Engineer: The target is a VOC family protein from Euryarchaeota, with this sequence: MSAIVHFEIFCEQEERASKFYAELFGWKIERIPGTKYWNINTQEGAAGGLTHRFNPIQKIINYFGVPSVSKACSRVEELGGRVLVPRMAVAGAGYYALCKDSEGNIFGLWEEDPEAWHQALL

The starting minibinder is: MKLSLEEVAEKLKEYLEENREYYDNYEVDVNEEEEYVIVKKYREGEEEPMLEVKFYKDGRVLVIPGKDSPYDLNYAVGFIATNLYLFIKSLQ

This is the structural model for those sequences.
Amino acid sequence: MSAIVHFEIFCEQEERASKFYAELFGWKIERIPGTKYWNINTQEGAAGGLTHRFNPIQKIINYFGVPSVSKACSRVEELGGRVLVPRMAVAGAGYYALCKDSEGNIFGLWEEDPEAWHQALL
Amino acid sequence: MKLSLEEVAEKLKEYLEENREYYDNYEVDVNEEEEYVIVKKYREGEEEPMLEVKFYKDGRVLVIPGKDSPYDLNYAVGFIATNLYLFIKSLQ
């Protein structure tokens, strides 16, 4: 079973967007020190992130947890979607990919795997 | 990859400098033996990178969180690795 495990909100003005969502929903939105990226704590649901929109396709992106990013990416292609950013290994955490569905919506895939990186080194 | 690793590294340095409002305290290096370009991000004043991203000539990408990196995987993957990957792809 796959569910949304994370989301990202891309914006033109980070402080303005942070204020908007914090006042609207009561989210705790905190800048990661040394970056221009904000973590979103929704308190009761998936955590999120907020940062600058570098690419116009970056609006709001949902990330879906899957058992295998490799298999999911293959299935995306079979179903009429496209893999935009192929499987990346995140050492000690898992794998990530970015895709486009059959409608042109951008979404992410996440596979949790604390053993990630050992395989990427080979 | 149409460009050499050195050419990709030079283009990455230019891109990071042009967008320094959003990308600061970075190093870009080339490893010819293992065939990757590596981008290292630091926090101001720190000697250890908070994350590293390797972009291999064959298309693989490896994200390495720093030793004391918080669970800021979204920053490392969703912002840094993804945006730089897309930029490198655009050079092809």

Analyst: All structures and outcomes here are computed predictions, not measurements.

Engineer: What happens if the binder takes valine 61 to methionine, glycine 78 to alanine and threonine 82 to valine?

Analyst: Val61 touches target Met88 and pairs backbones with Ala89, Gly78 barely reaches the target, and Thr82 hydrogen-bonds to target Tyr96. Predicted affinity is about unchanged. Met61 adds target Pro86, while Ala78 and Val82 rest against target Tyr96, so extra packing may offset the lost hydrogen bond.

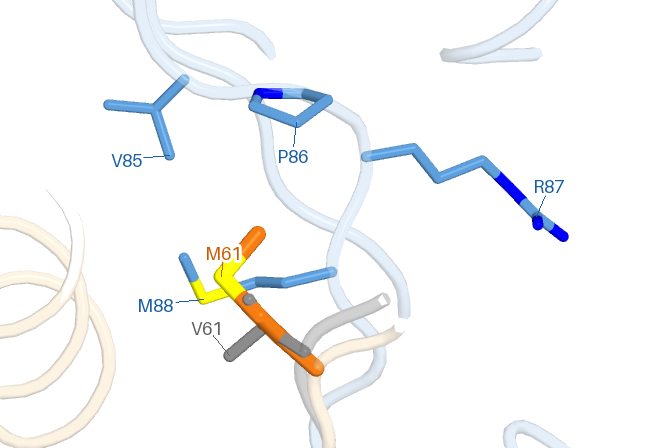
Valine 61 to methionine near target Pro86 and Met88, with the old side chain gray, the new orange and target residues blue. Dashes in these pictures mark polar contacts in a single prediction; the text counts only contacts that most of the models share.

Engineer: And tyrosine 22 to glutamate, lysine 41 to tyrosine and leucine 62 to serine?

Analyst: Tyr22 lies against target Lys36, His52 and Phe54, hydrogen-bonding to His52. Lys41 bonds to target Gly34's backbone, and Leu62 contacts target Ala89 and Trp117. The mutant is far inferior by the score. The binder shifts, and of those contacts only Glu22's with target Phe54 survives. Any of the losses could be responsible.

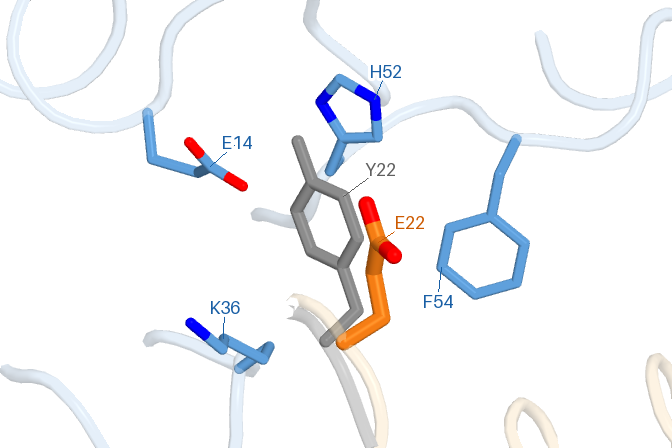
Tyrosine 22 to glutamate beside target Lys36, His52 and Phe54.

Engineer: What about tyrosine 15 to phenylalanine, tyrosine 22 to valine and valine 61 to phenylalanine?

Analyst: Tyr15 grazes target Phe54, Tyr22 bonds to target His52, and Val61 pairs with target Ala89. The modelled interface deteriorates sharply. The new residues still pack in a shifted pose, but the hydrogen bonds at positions 22 and 61 disappear, a plausible cause.

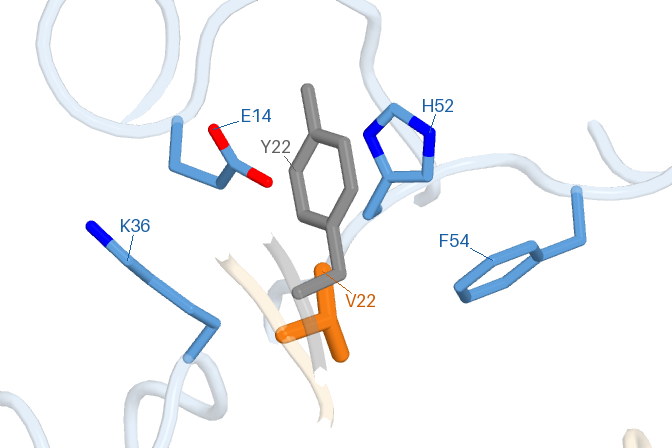
Tyrosine 22 to valine near target His52 and Phe54.

Engineer: Serine 4 to threonine, leucine 62 to glutamate and isoleucine 64 to valine?

Analyst: Ser4 has no lasting contact, Leu62 covers target Ala89 and Trp117, and Ile64 brushes target Ala91. Predicted affinity is lower. Glu62 scarcely meets that patch while other contacts hold, suggesting that a charge suits this nonpolar surface poorly.

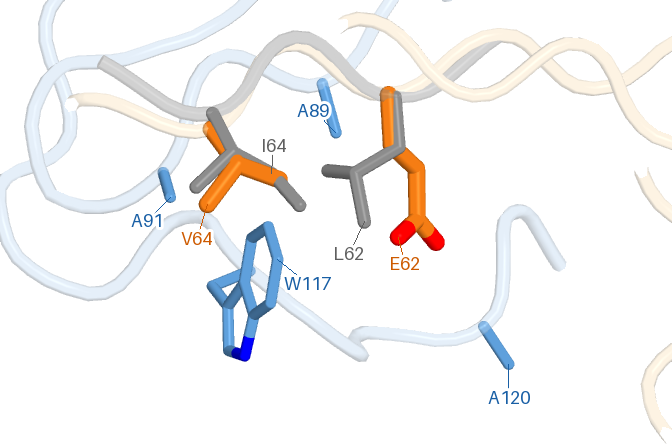
Leucine 62 to glutamate and isoleucine 64 to valine near target Ala89, Ala91 and Trp117.

Engineer: How about asparagine 19 to leucine, leucine 73 to tryptophan and asparagine 83 to serine?

Analyst: The originals meet target Phe54, Trp110 and Gln58, respectively. By the score, little changes. The binder repositions, with Trp73 on target Ile32 and Thr35, perhaps compensating for the hydrogen bond lost at position 83.

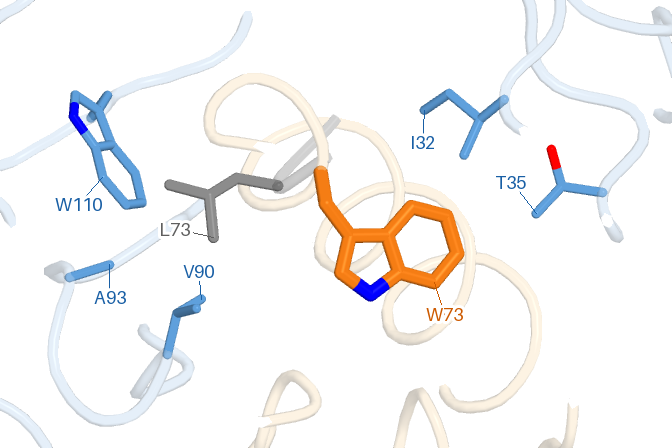
Leucine 73 to tryptophan among target Ile32, Thr35 and Trp110.

Engineer: And arginine 43 to alanine, tyrosine 75 to tryptophan and phenylalanine 79 to serine?

Analyst: Arg43 skims target Pro33, Tyr75 touches target Thr35 and Tyr37, and Phe79 meets target Tyr37, Thr51 and Phe54. This mutant is superior by the score and becomes the reference. Trp75 reaches target His6, Tyr37, Tyr63 and Trp110, while Ser79 keeps only target Tyr37. The larger ring probably fills this aromatic pocket better, though no substitution is tested alone.

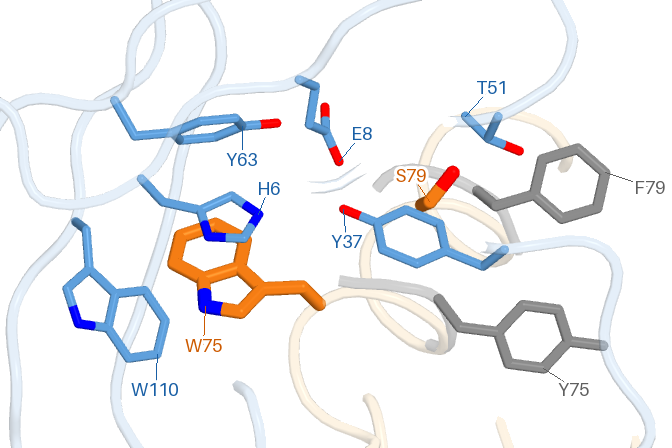
Tyrosine 75 to tryptophan and phenylalanine 79 to serine near target His6, Tyr37, Tyr63 and Trp110, with the old binder overlaid on the new pose.

Engineer: From that reference, valine 61 to isoleucine, asparagine 74 to aspartate and tryptophan 75 to phenylalanine?

Analyst: Val61 sits on target Met88, Asn74 on target Val90, and Trp75 in the aromatic pocket. The modelled interface deteriorates. Ile61 and Asp74 add contacts, but Phe75 misses target Tyr37. The smaller ring or the new charge may be the cost.

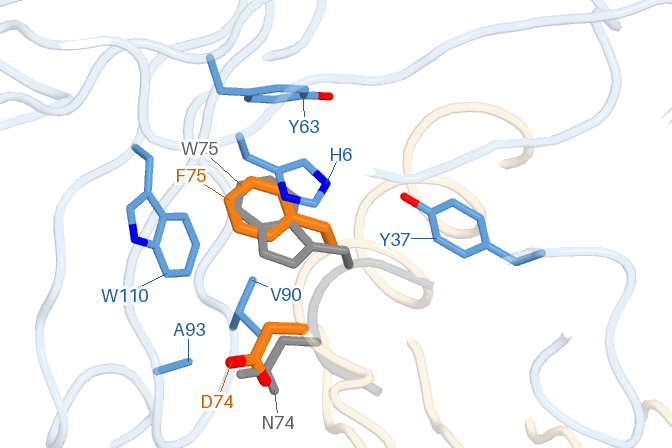
Tryptophan 75 to phenylalanine and asparagine 74 to aspartate near target Tyr37, Val90 and Trp110.

Engineer: What of tryptophan 75 to leucine, threonine 82 to isoleucine and leucine 86 to valine?

Analyst: Trp75 spans the pocket, Thr82 bonds to target Tyr96, and Leu86 touches target Val85. The result is inferior by the score. The pose moves, Leu75 retains only target Tyr37, and Val86 hardly reaches its partner. Both side chains seem too small.

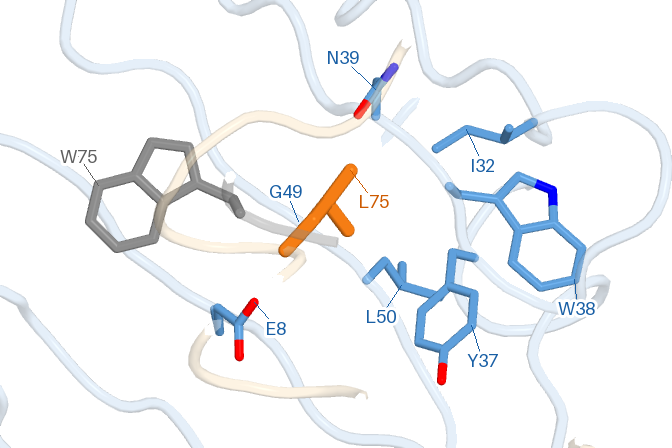
Tryptophan 75 to leucine near target Ile32, Tyr37 and Asn39.

Engineer: Methionine 50 to phenylalanine, leucine 62 to glutamine and tyrosine 85 to isoleucine?

Analyst: Met50 rests on target Gly34, Leu62 on target Ala89 and Trp117, and Tyr85 on target Val85, Pro86 and Met88. Predicted affinity is much lower. Phe50 disengages, Ile85 loses target Pro86, and Gln62 bonds instead to target Gln119's backbone, apparently a poor trade for the lost packing.

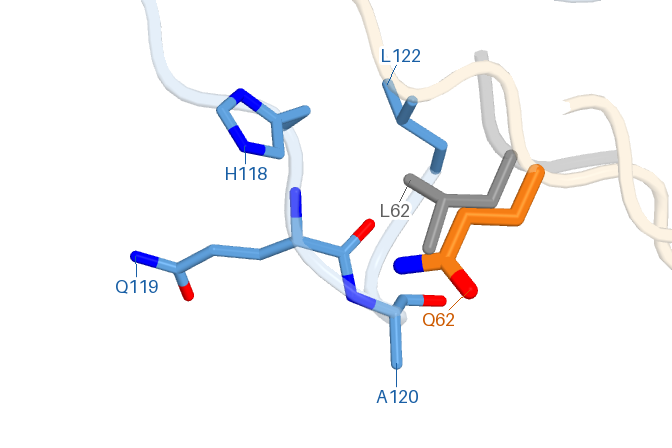
Leucine 62 to glutamine near target His118 and Gln119, with the old binder overlaid on the new pose.

Engineer: And glutamate 21 to tryptophan, asparagine 74 to tryptophan and threonine 82 to valine?

Analyst: Glu21 grazes target Lys36, Asn74 touches target Val90, and Thr82 bonds to target Tyr96. The mutant is roughly level with the reference. Trp21 gains target His52 and Phe54, and Trp74 enters the aromatic pocket. The pose shifts and other contacts go, so gains and losses may cancel.

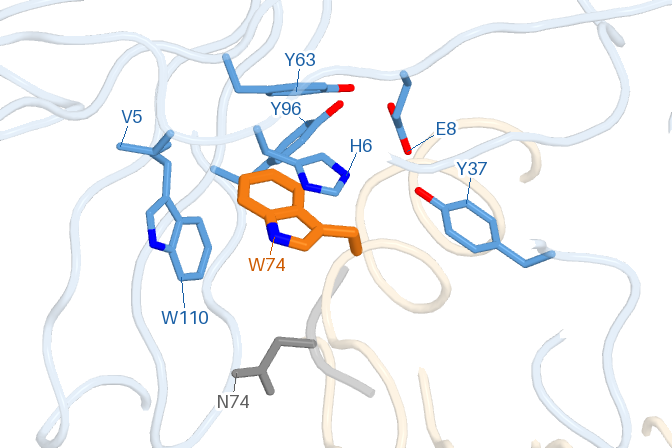
Asparagine 74 to tryptophan near target His6, Tyr63, Tyr96 and Trp110, with the old binder overlaid on the new pose.

Engineer: What about tyrosine 22 to isoleucine, methionine 50 to leucine and aspartate 72 to valine?

Analyst: Tyr22 bonds to target His52, Met50 meets target Gly34, and Asp72 brushes target Ile32. The modelled interface deteriorates greatly. Ile22 keeps the packing partners but lacks the hydrogen bond, and binder Tyr71 leaves target Ile32 and Pro33. Either loss could matter.

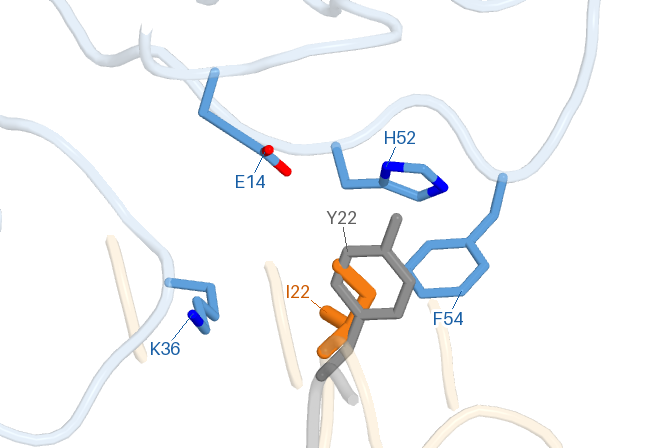
Tyrosine 22 to isoleucine beside target Lys36, His52 and Phe54.

Engineer: Tyrosine 22 to glycine, methionine 50 to alanine and tyrosine 71 to lysine?

Analyst: Tyr22 lies on the target's His52 patch, while Met50 and Tyr71 cover its loop from Ile32 to Gly34. Predicted affinity is lower. The replacements make little or no contact, the likely reason. The contacts do not explain why this costs less than the previous mutant.

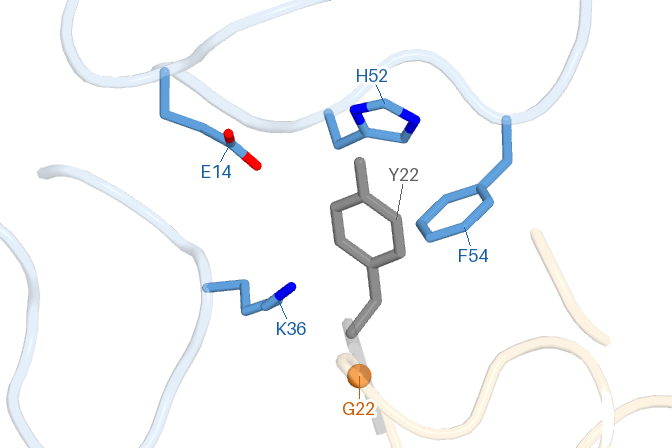
Tyrosine 22 to glycine near target Lys36, His52 and Phe54.

Engineer: How do tyrosine 15 to glutamate, tryptophan 75 to methionine and leucine 86 to valine fare?

Analyst: Tyr15 skims target Phe54, Trp75 occupies the pocket, and Leu86 touches target Val85. By the score, this mutant is far inferior. Met75 misses target Tyr37, Val86 barely makes contact, and binder Tyr22 loses its hydrogen bond. These losses probably add up.

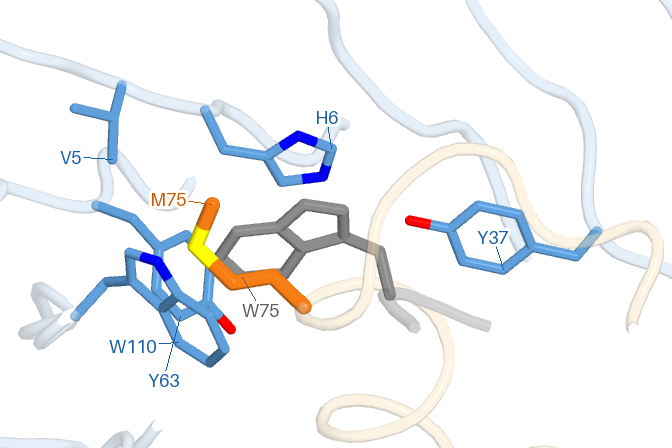
Tryptophan 75 to methionine among target His6, Tyr37, Tyr63 and Trp110.

Engineer: And methionine 50 to asparagine, threonine 82 to tyrosine and asparagine 83 to tyrosine?

Analyst: In the reference, these meet target Gly34, Tyr96 and Phe54, respectively. Predicted affinity is far lower. The new rings reach further, Tyr82 to target Leu98 and Tyr83 to target Phe10, but the bond to target Tyr96 goes and Asn50 makes only faint contact. The contacts leave the size of the drop unexplained.

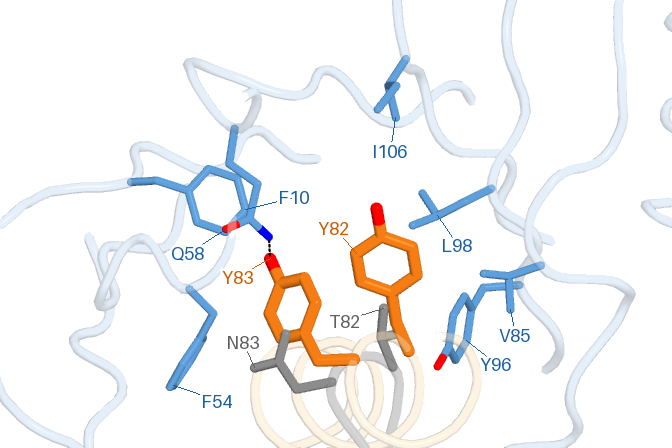
Threonine 82 to tyrosine and asparagine 83 to tyrosine near target Phe10, Gln58, Tyr96 and Leu98.

Engineer: Asparagine 19 to glutamate, leucine 62 to lysine and alanine 76 to methionine?

Analyst: Asn19 brushes target Phe54, Leu62 covers target Ala89 and Trp117, and Ala76 touches target Tyr37. The modelled interface deteriorates severely. Lys62 hardly engages the nonpolar patch, which again seems to favor leucine. Met76 spreads onto target Ile32 and Thr35 and may crowd binder Trp75, which loses target Tyr37.

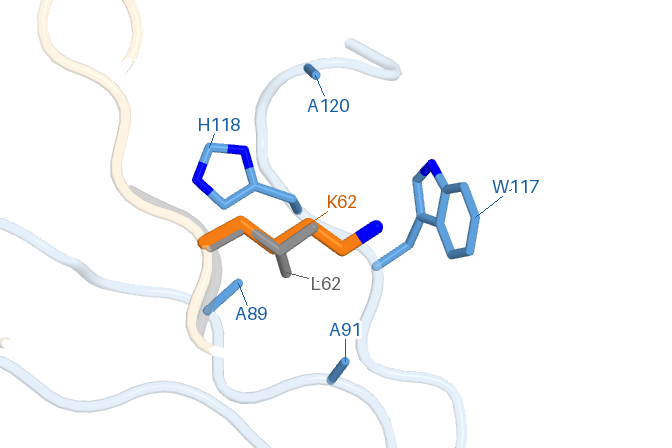
Leucine 62 to lysine near target Ala89, Ala91 and Trp117.

Engineer: What about isoleucine 64 to methionine, glycine 78 to serine and leucine 91 to valine?

Analyst: Ile64 grazes target Ala91, Gly78's backbone bonds to target Tyr96, and Leu91 has no stable contact. Predicted affinity is higher, making this the reference. Ser78 keeps the bond and adds packing against target Tyr96, while Met64 and Val91 gain no contacts. Serine may fill a small gap, though its effect is not isolated.

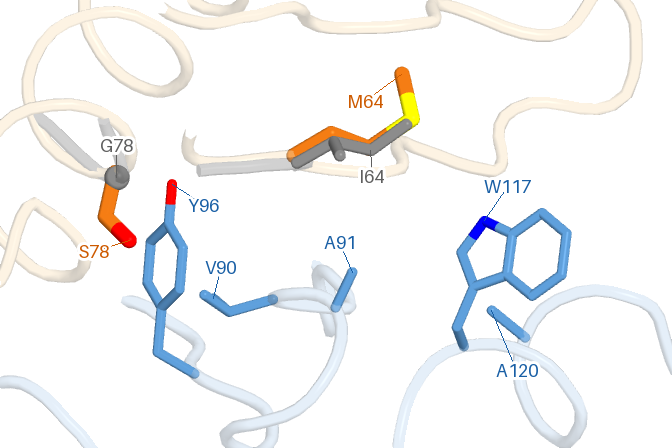
Glycine 78 to serine and isoleucine 64 to methionine near target Ala91 and Tyr96.

Engineer: Which design is best overall?

Analyst: That one, which is far superior to the start by the score and has a confidently predicted interface. It carries arginine 43 to alanine, isoleucine 64 to methionine, tyrosine 75 to tryptophan, glycine 78 to serine, phenylalanine 79 to serine and leucine 91 to valine.

Its sequence is: MKLSLEEVAEKLKEYLEENREYYDNYEVDVNEEEEYVIVKKYAEGEEEPMLEVKFYKDGRVLVMPGKDSPYDLNWAVSSIATNLYLFIKSVQ

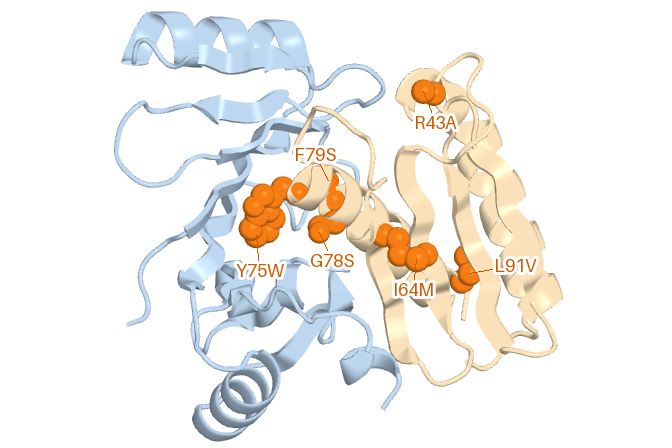
The final complex, with the target pale blue, the binder pale orange and side chains that differ from the start as orange spheres.

Engineer: So what does this target want from a binder?

Analyst: The predictions favor a strand whose Val61 and Val63 pair backbones with target Ala89 and Ala91, with nonpolar Leu62 against target Trp117. They also favor a large aromatic, Trp75, spanning target His6, Tyr37, Tyr63 and Trp110, and Tyr22, which offers both a ring and a hydrogen bond at the target's His52 and Phe54 patch. Small residues at 78 and 82 suit target Tyr96. Around these, Met50 and Tyr71 cover the target's Ile32 loop, and Tyr85 and Leu86 its nonpolar Val85 patch.

Because the substitutions come in groups, each preference is an inference. Still, the predictions argue against polar or charged residues at 62, smaller ones at 75 or 86, and replacing Tyr22. Added bulk that gains contacts while displacing existing ones brings no predicted advantage.